User: How does this starting antibody Fv sit on its target, a response regulator transcription factor from Actinomycetes?
Target: MGAGRRVIDPELAMSAWEIGDNPLTRREVEVLGLVAAGAETGQIATATNLSVGTVRNYLTTIVNKLGARNRIDALRTARENGWL
Starting design: VH: EVQLVESGPALVKPTQTLTLTCSFSGFSLSTSLVRVSWIRQPPGKALEWLALIIVFENGDYITYSSSLKTRLTISKDTSKSQVVLTMTNMDPVDTATYYCARQERFRGSTGTIFDLWGRGTLVTVSS VL: QPVLTQPPSASGTPGQRVTISCSGSSSNFGDYEVSWYQQVPGTAPKLLIYGNSKRPSGVPDRFSGSKSATSASLAISGLQSEDEADYYCAAPGVSSSFTVVFGGGTKLTVL

This is the structural model for those sequences.
């Protein structure tokens, strides 16, 4: 083990985890969760009582926020980080 | 024409697991988006929301009451047009009428709204 | 989780106007949509008002709802004996728009 290697401060890790290290808003998490459940855009709109256009805007925002190539990649990124 | 009917045991002993079934007639879980919740009501007391399942053709989305989520499991059986609720470690305070309820999309509303309720089934938890 | 507070009881005579209040404990209560349910004793609840003030088909226009930053109100004008029931307000929980919290209920007696 290399001497001088930093160990992540447990208090900082707990604080970052609790204070919403998640870049997604509550509504964005719900929309992406419906994608994970196999819902198509129209089904998401119905489930959330949003317009199809609004759902598409949410999905574009999520993809951009996560630096993903597409919604499947966004879903993988979110799962890997525990944001779902 | 469209109905929900709850079924399950009338009597459960403390610590046992309760299994309730919500059966649908007049529509199919496999062909349209359906949102179904379980709600309970202890005798003479208020309504309490327990869980939601949103059923899609190729999947589902599930959420639970935060206070009860460790004890609840909701699932679907599309071949039987049923939704199933399981609640573990029953206690006398869980004595209640259990309802299943469907929600539909309403114009001008973004909230969860229950437009169709089953008749309810009373579950008594007693030794 | 928000708490929705309703008076435990209310009463009126036929023809009167009665209001039932629903106040939220959360500072965000003004952002929540409120719905109302009527429950005749021994029966399942029935949707009465949604989206703060909207009536589903089949609900008479003597039922009306309103909402402020801190409270919601159900008003029943032209009170009838069949209006004797329990009334519940409901709102979404704070953690998800898919969750629901019910008020404690108000027993309305028609004298």
């Amino acid at each position: 083990m290399g001497a001088g290697r930093r160990v992540i401060d447990p208090e900082l890790a707990m604080s970052a985890w609790e204070i919403g290290d998640n870049p997604l808003t509550r509504r964005e998490v719900e929309v992406l969760g419906l994608v994970a459940a196999g819902a198509e855009t129209g089904q998401i709109a119905t489930a959330t009582n949003l317009s199809v256009g609004t759902v598409r805007n949410y999905l574009t925002t999520i993809v951009n926020k996560l630096g993903a190539r597409n919604r499947i990649d966004a879903l993988r990124t979110a799962r890997e980080n525990g944001w779902l | 024409e469209v109905q929900l009917v709850e079924s399950g045991p009338a009597l459960v002993k403390p610590t046992q697991t309760l299994t309730l079934t919500c059966s649908f007639s007049g529509f199919s879980l496999s062909t349209s988006l359906v949102r179904v919740s379980w709600i309970r009501q202890p005798p003479g007391k208020a309504l309490e929301w327990l869980a939601l399942i949103i059923v899609f053709e190729n999947g589902d989305y599930i959420t639970y009451s935060s206070s009860l989520k460790t004890r609840l499991t909701i699932s679907k059986d599309t071949s039987k047009s049923q939704v199933v609720l399981t609640m573990t470690n029953m206690d006398p305070v869980d004595t209640a009428t259990y309802y299943c309820a469907r929600q539909e999309r309403f114009r001008g509303s973004t909230g969860t709204i229950f437009d169709l309720w089953g008749r309810g089934t009373l579950v008594t938890v007693s030794s | 989780q928000p708490v929705l507070t309703q008076p435990p009881s209310a009463s009126g005579t036929p023809g009167q106007r009665v209001t039932i209040s629903c106040s939220g404990s959360s500072s965000n209560f003004g952002d929540y949509e409120v719905s109302w349910y009527q429950q005749v004793p021994g029966t399942a609840p029935k949707l009465l008002i949604y989206g703060n003030s909207k009536r589903p088909s089949g609900v008479p226009d003597r039922f009306s709802g309103s909402k402020s930053a801190t409270s919601a109100s159900l008003a029943i004008s032209g009170l009838q004996s069949e209006d004797e029931a329990d009334y519940y307000c409901a709102a979404p929980g704070v953690s998800s728009s898919f969750t629901v919290v019910f008020g404690g209920g108000t027993k309305l007696t028609v004298l």

Advisor: All structures and outcomes here are computed predictions, not assay results. H: and L: mark the antibody's heavy and light chains, each numbered sequentially; unprefixed residues are the target's.

CDR-H2 lays H:Phe56 and H:Tyr61 over the nonpolar surface around Leu34 and Ala37. H:Leu33, H:Ile54 and L:Phe98 surround Ala47, while H:Arg35 and CDR-H3 reach the loop residue Asn49. CDR-L3 hydrogen-bonds to a charged helical stretch: Arg26, Arg27 and Glu30.

User: What does H:Arg105Trp + L:Ser96Glu do?

Advisor: H:Arg105, in CDR-H3, rests against Thr46 and Asn49, and L:Ser96, in CDR-L3, hydrogen-bonds to Glu30. The pair is predicted to be harmful, and no reliable pose emerges. Glutamate might repel Glu30, or tryptophan might fit poorly.

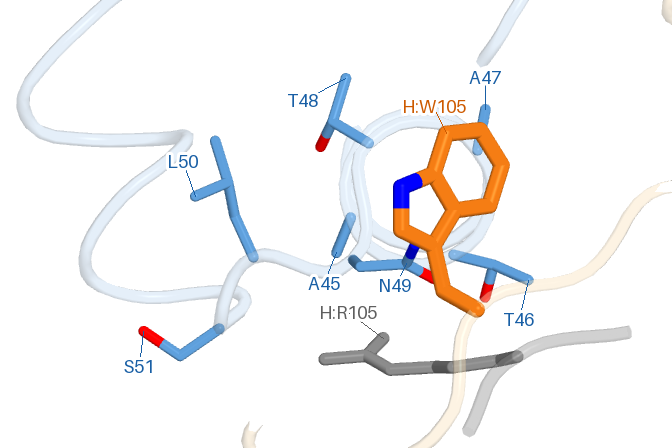
H:Arg105Trp overlaid on the earlier pose near Thr46 and Asn49, with the old side chain gray, the new one orange and the target blue. The close-ups each come from a single predicted structure, whose polar contacts are dashed; the description keeps to bonds found in a majority of the models.

User: And H:Ile113Ala?

Advisor: This CDR-H3 isoleucine has no consistent target contact. The mutant is less likely to bind, by the model, and its placement is uncertain. Contacts don't explain this; perhaps isoleucine supports the loop.

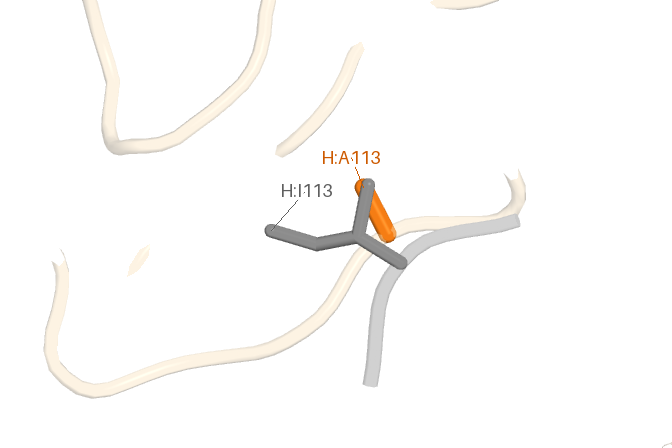
H:Ile113Ala overlaid on the earlier pose, with no target residue close enough to show.

User: What about H:Gly59Pro?

Advisor: H:Gly59, in CDR-H2, only grazes Ala37. Proline is predicted to be harmful, leaving no dependable pose. Its ring may forbid a backbone shape that glycine allows.

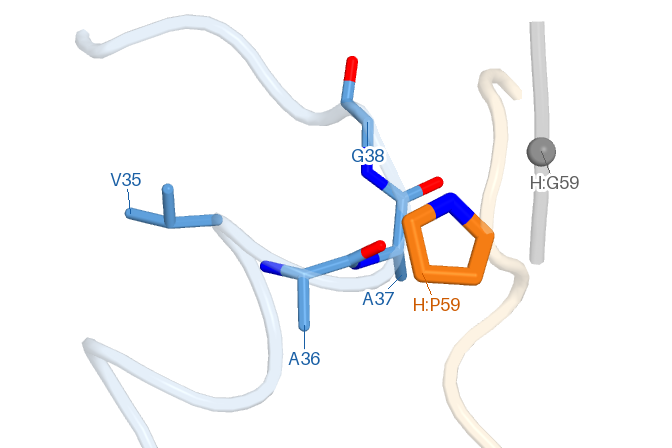
H:Gly59Pro overlaid on the earlier pose near Ala37 and Gly38.

User: How does H:Ile54Tyr + H:Glu57Arg fare?

Advisor: Both lie in CDR-H2, where H:Ile54 leans on Ala47 and H:Glu57 brushes Gln43. By the model, this mutant is less likely to bind, and it finds no convincing position. Crowding at Ala47 or the charge reversal could be responsible.

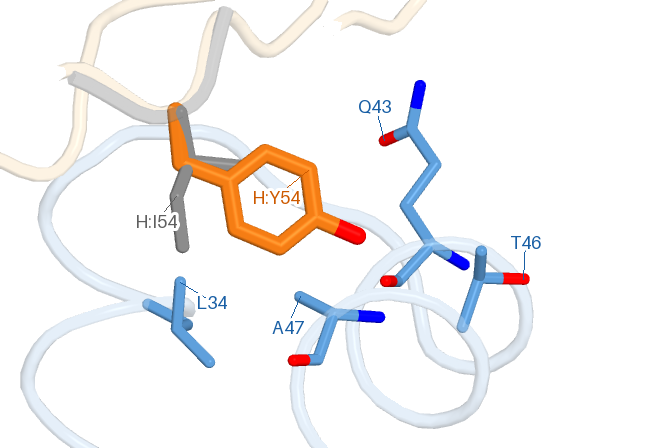
H:Ile54Tyr overlaid on the earlier pose near Leu34 and Ala47.

User: What happens with L:Ser97Gln?

Advisor: This CDR-L3 serine hydrogen-bonds to Arg27 and Glu30, also reaching the latter through its backbone. The mutation is predicted to be harmful, with no trustworthy pose. Glutamine is polar too, but may be too long for this spot.

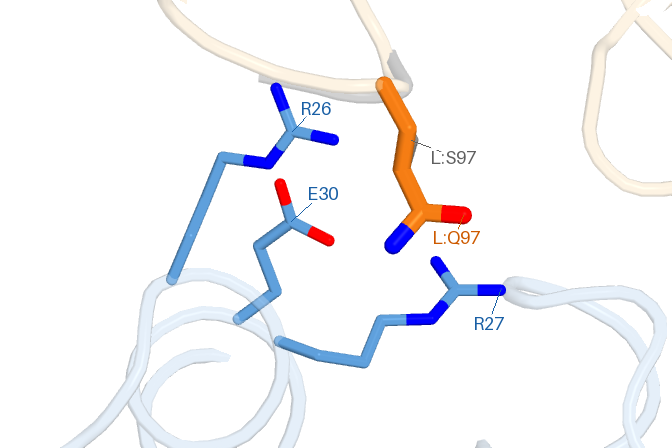
L:Ser97Gln overlaid on the earlier pose beside Arg26, Arg27 and Glu30.

User: And H:Arg35Thr + H:Gly59Trp?

Advisor: H:Arg35, in CDR-H1, hydrogen-bonds to Asn49 and the Ala47 backbone; H:Gly59 skims Ala37. The mutant is less likely to bind, by the model, and cannot be placed reliably. Threonine probably falls short of arginine's partners, and tryptophan may strain CDR-H2.

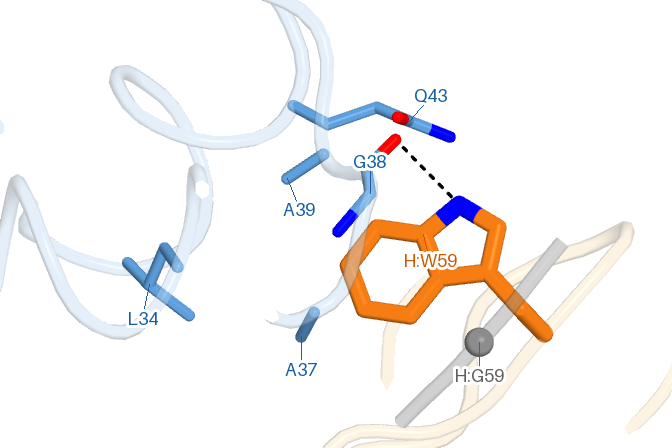
H:Gly59Trp near Ala37, Gly38 and Ala39.

User: What does H:Thr110Leu do?

Advisor: H:Thr110, in CDR-H3, lightly touches Arg27, Thr48 and Asn49. Leucine is predicted to be harmless but no real gain, so the starting design stays. It packs against Arg27, and the backbones of H:Arg105 and H:Phe106 gain hydrogen bonds to Asn49, while L:Val94 loses its bond to Arg26. These changes may cancel.

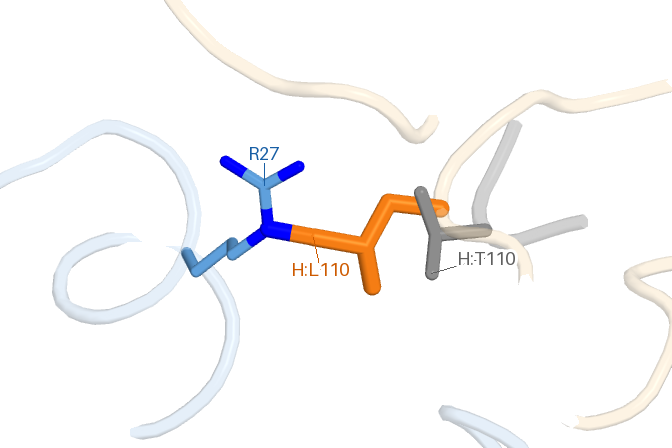
H:Thr110Leu beside Arg27, with the old binder overlaid on the new pose.

User: What about H:Asn58Gly?

Advisor: This CDR-H2 asparagine makes only glancing contact with Ala37. The mutation is predicted to be helpful and gives the best design so far. Glycine has no lasting target contact, but the neighboring H:Glu57 backbone now hydrogen-bonds to Gln43, while L:Val94 loses its bond to Arg26. Added flexibility may let CDR-H2 settle better.

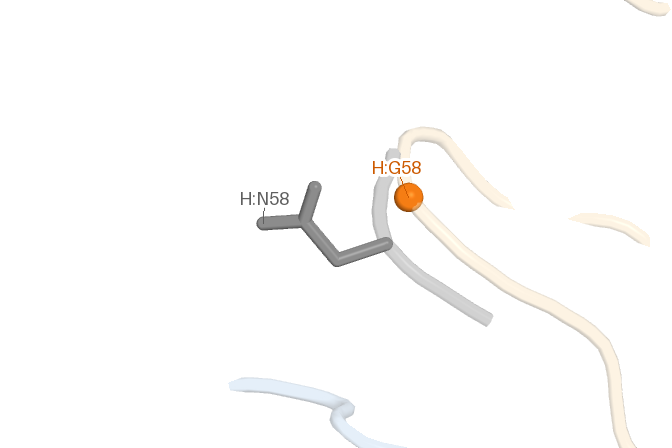
H:Asn58Gly, with no target residue close enough to show.

User: On that design, how does H:Tyr61Phe + L:Phe98Thr fare?

Advisor: H:Tyr61 covers Gly33, Leu34 and Ala37, and L:Phe98, in CDR-L3, lies against Glu30, Leu34, Ala47 and Thr48. The mutant is much less likely to bind, by the model, with no credible pose. Losing the light-chain ring plausibly leaves a gap, though tyrosine's hydroxyl could matter too.

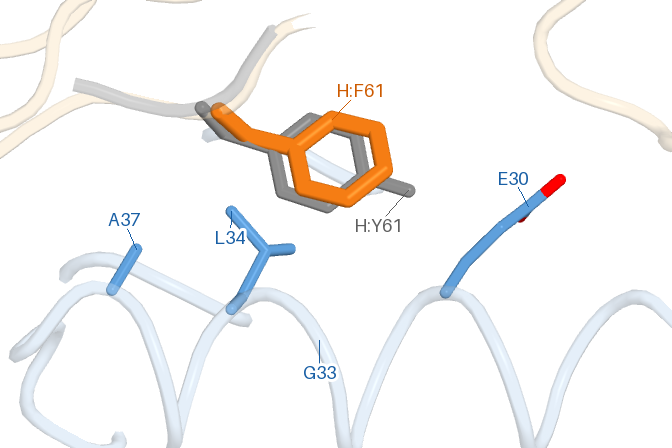
H:Tyr61Phe overlaid on the earlier pose near Gly33, Leu34 and Ala37.

User: And H:Asp60Glu + H:Arg105Tyr + H:Arg107Lys + L:Tyr32Met?

Advisor: H:Asp60 grazes Ala37, and H:Arg107 grazes Asn49. H:Arg105 now sits near Arg27, another positive charge, while L:Tyr32, in CDR-L1, rests on Arg26. Together the mutations are predicted to be very helpful, and all enter the best design so far.

H:Tyr105 packs against Thr48 and Asn49 and hydrogen-bonds to the Thr48 backbone. H:Glu60 still just brushes Ala37, H:Lys107 and L:Met32 have no regular target contact, and L:Phe98 loses touch with Leu34. Trading charge repulsion for a ring that can hydrogen-bond is a plausible explanation, but no mutant isolates it.

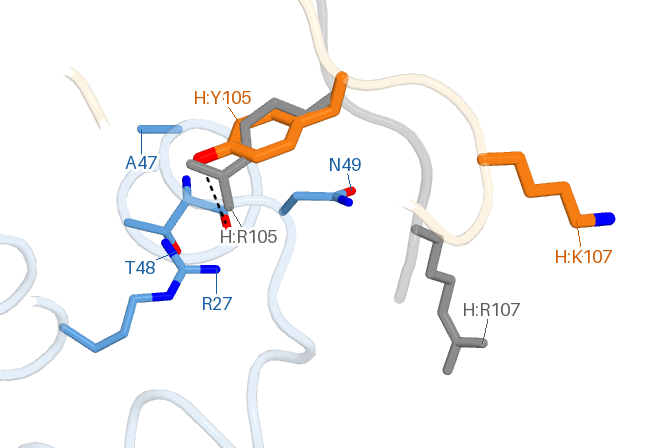
H:Arg105Tyr and H:Arg107Lys near Arg27, Thr48 and Asn49.

User: What does adding H:Ser109Glu + L:Ser97Asn do?

Advisor: The H:Ser109 backbone, in CDR-H3, hydrogen-bonds to Asn49, and L:Ser97 bonds to Glu30 through both backbone and side chain. This mutant is more likely to bind, by the model, and becomes the best design so far.

H:Glu109 keeps the backbone bond. L:Asn97 keeps the bonds to Glu30, packs against it and also hydrogen-bonds to Arg26. L:Phe98 regains Leu34, though L:Ser96 loses its bond to Glu30. Asparagine's amide both donates and accepts hydrogen bonds, which may suit these opposite charges at a shorter reach than glutamine's. Either mutation could supply the gain.

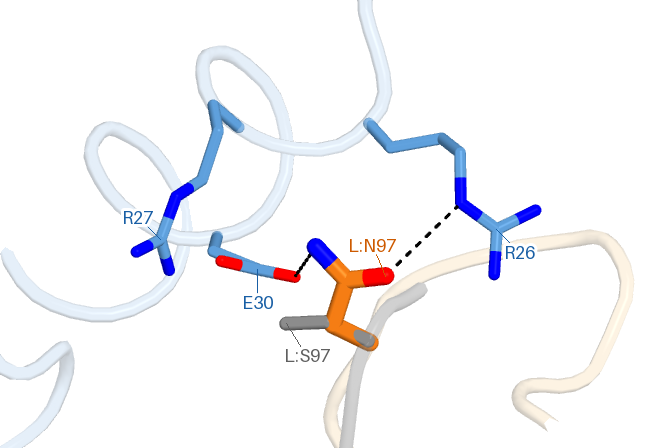
L:Ser97Asn beside Arg26, Arg27 and Glu30.

User: What about H:Ile54Phe + H:Phe106Leu + H:Glu109Tyr + L:Gly93Asn?

Advisor: H:Ile54 contacts Ala47, and H:Phe106 skims Asn49. The backbones of H:Glu109 and L:Gly93 hydrogen-bond to Asn49 and Arg26, respectively. The set is predicted to be very harmful, and no reliable pose remains. As with tyrosine earlier, a ring at H:54 may crowd Ala47, but neither is tested alone.

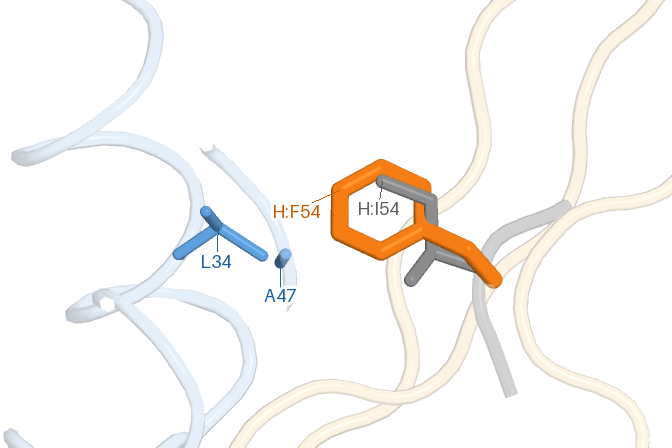
H:Ile54Phe overlaid on the earlier pose near Leu34 and Ala47.

User: How does H:Glu57Met fare?

Advisor: H:Glu57 hydrogen-bonds to Gln43 through its backbone. By the model, the mutant is far less likely to bind. Methionine preserves that bond, yet H:Tyr105 loses its bond to the Thr48 backbone. The local contacts don't explain so large an effect.

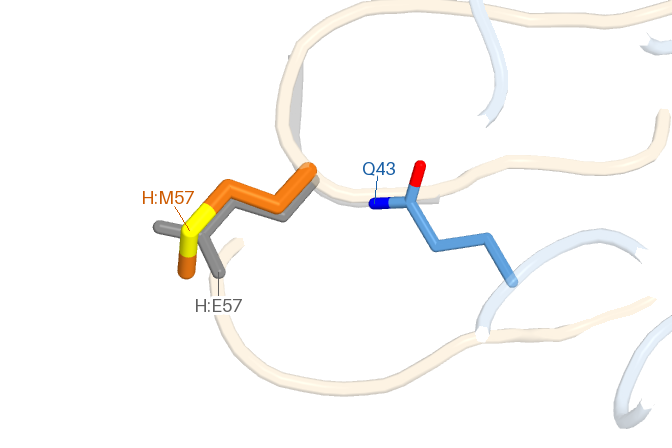
H:Glu57Met beside Gln43.

User: And H:Glu57Arg by itself?

Advisor: It replaces the same glutamate, backbone-bonded to Gln43, with a positive residue. This is predicted to be very harmful. Again the Gln43 bond survives and the H:Tyr105 bond to Thr48 goes. Since neutral and positive replacements both suffer, the negative charge may matter, perhaps for loop shape or longer-range attraction.

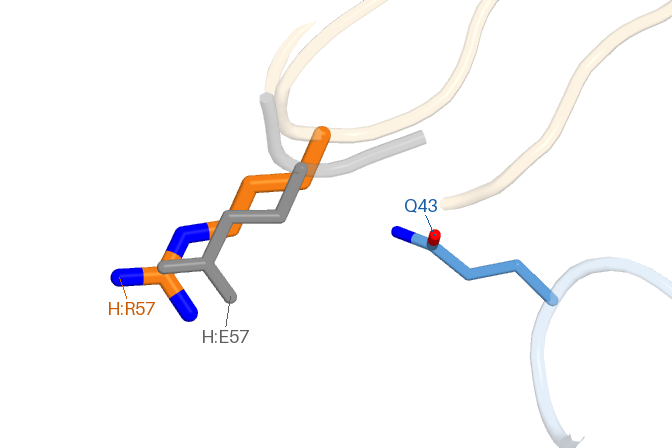
H:Glu57Arg beside Gln43.

User: What happens with H:Phe56Val + L:Asn28Tyr?

Advisor: H:Phe56 spreads across Ala37, Gly38, Ala39 and Gln43, while L:Asn28, in CDR-L1, brushes Arg26. This mutant is much less likely to bind, by the model. Valine reaches only Ala39, L:Tyr28 has no persistent target contact, and the binder shifts, with H:Ile54 leaving Ala47. Small target residues probably need a broad ring to cover them, although the light-chain mutation may contribute.

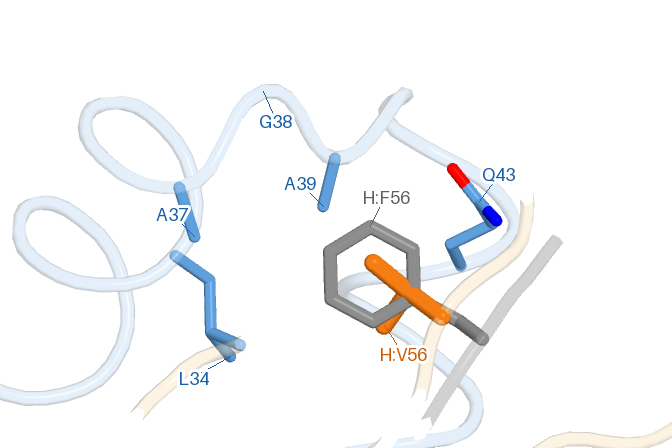
H:Phe56Val near Ala37, Gly38, Ala39 and Gln43.

User: What about H:Tyr61Glu?

Advisor: The tyrosine lies over Gly33, Leu34 and Ala37. Glutamate is predicted to be very harmful. It still touches Leu34 and Ala37 but not Gly33; H:Ile54 also loses Ala47, and H:Tyr105 loses its Thr48 bond. A charged group is probably a poor substitute for a flat ring on this nonpolar surface.

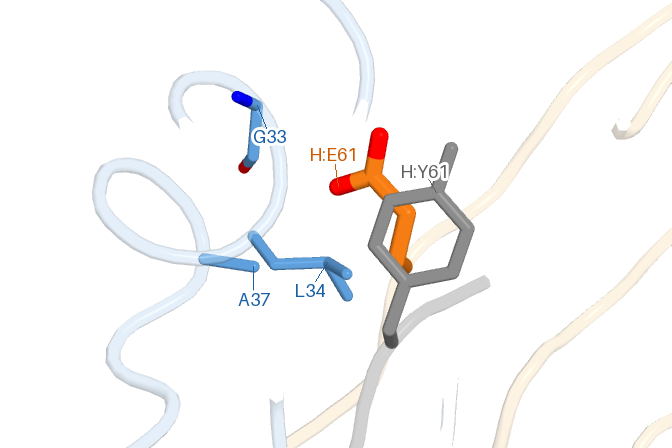
H:Tyr61Glu near Gly33, Leu34 and Ala37.

User: And H:Leu33Ser + L:Asn97His?

Advisor: H:Leu33, in CDR-H1, rests on Thr46 and Ala47, and L:Asn97 bridges Arg26 and Glu30. The model makes this mutant far less likely to bind. Serine merely grazes Thr46. Histidine packs against Arg26, Arg27 and Glu30 and keeps the Glu30 bonds, but not the one to Arg26. H:Arg35 stops packing on Ala47, and H:Tyr105 loses its Thr48 bond. Lost nonpolar cover, histidine's bulk or both may be responsible.

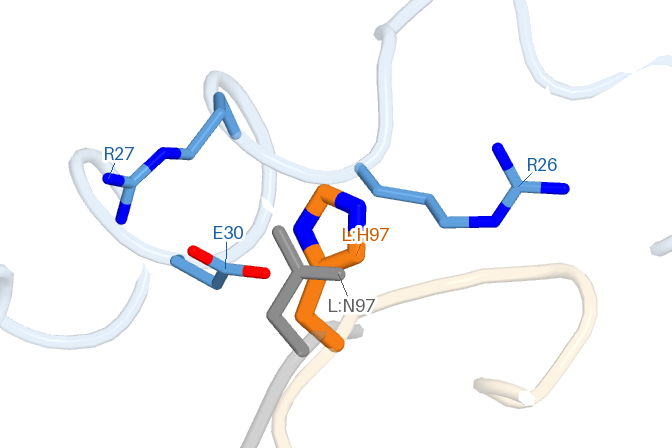
L:Asn97His beside Arg26, Arg27 and Glu30.

User: Which design is best overall?

Advisor: It carries H:Asn58Gly + H:Asp60Glu + H:Arg105Tyr + H:Arg107Lys + H:Ser109Glu + L:Tyr32Met + L:Ser97Asn. By the model, it is far more likely to bind than the starting design, and its interface is predicted with confidence.
Final design: VH: EVQLVESGPALVKPTQTLTLTCSFSGFSLSTSLVRVSWIRQPPGKALEWLALIIVFEGGEYITYSSSLKTRLTISKDTSKSQVVLTMTNMDPVDTATYYCARQEYFKGETGTIFDLWGRGTLVTVSS VL: QPVLTQPPSASGTPGQRVTISCSGSSSNFGDMEVSWYQQVPGTAPKLLIYGNSKRPSGVPDRFSGSKSATSASLAISGLQSEDEADYYCAAPGVSSNFTVVFGGGTKLTVL

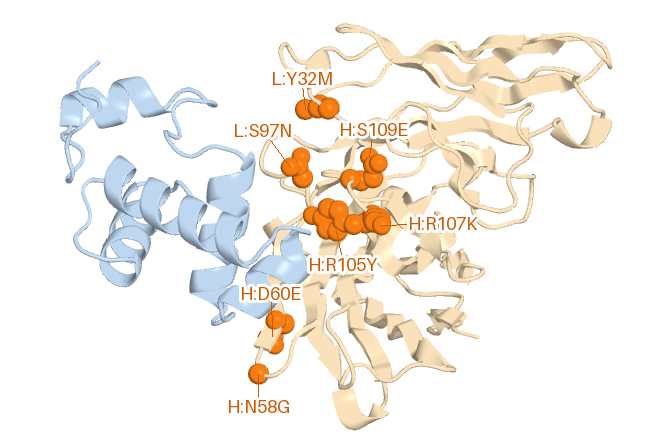
The whole final complex, with the target pale blue, the binder pale orange and side chains that differ from the start as orange spheres.

User: What does this target want from a binder?

Advisor: The predictions favor aromatic cover from Gly33 to Ala39, supplied by H:Phe56, H:Tyr61 and L:Phe98. Around Ala47 they favor aliphatic H:Leu33 and H:Ile54, with the long H:Arg35 hydrogen-bonding to the target's backbone. Tyrosine at H:105 appears to suit Thr48 and Asn49, the latter also held by the H:Glu109 backbone. Arg26 and Glu30 seem best met by CDR-L3's backbone and a short polar side chain at L:97. Within CDR-H2, the predictions favor glutamate at H:57 and glycines at H:58 and H:59.

Single mutations argue against replacing H:Glu57 with methionine or arginine, and against glutamate at H:61, proline at H:59, alanine at H:113 and glutamine at L:97. Combined mutations suggest, less firmly, avoiding rings at H:54, positive charge near Arg27, and smaller side chains at H:33, H:35, H:56 or L:98.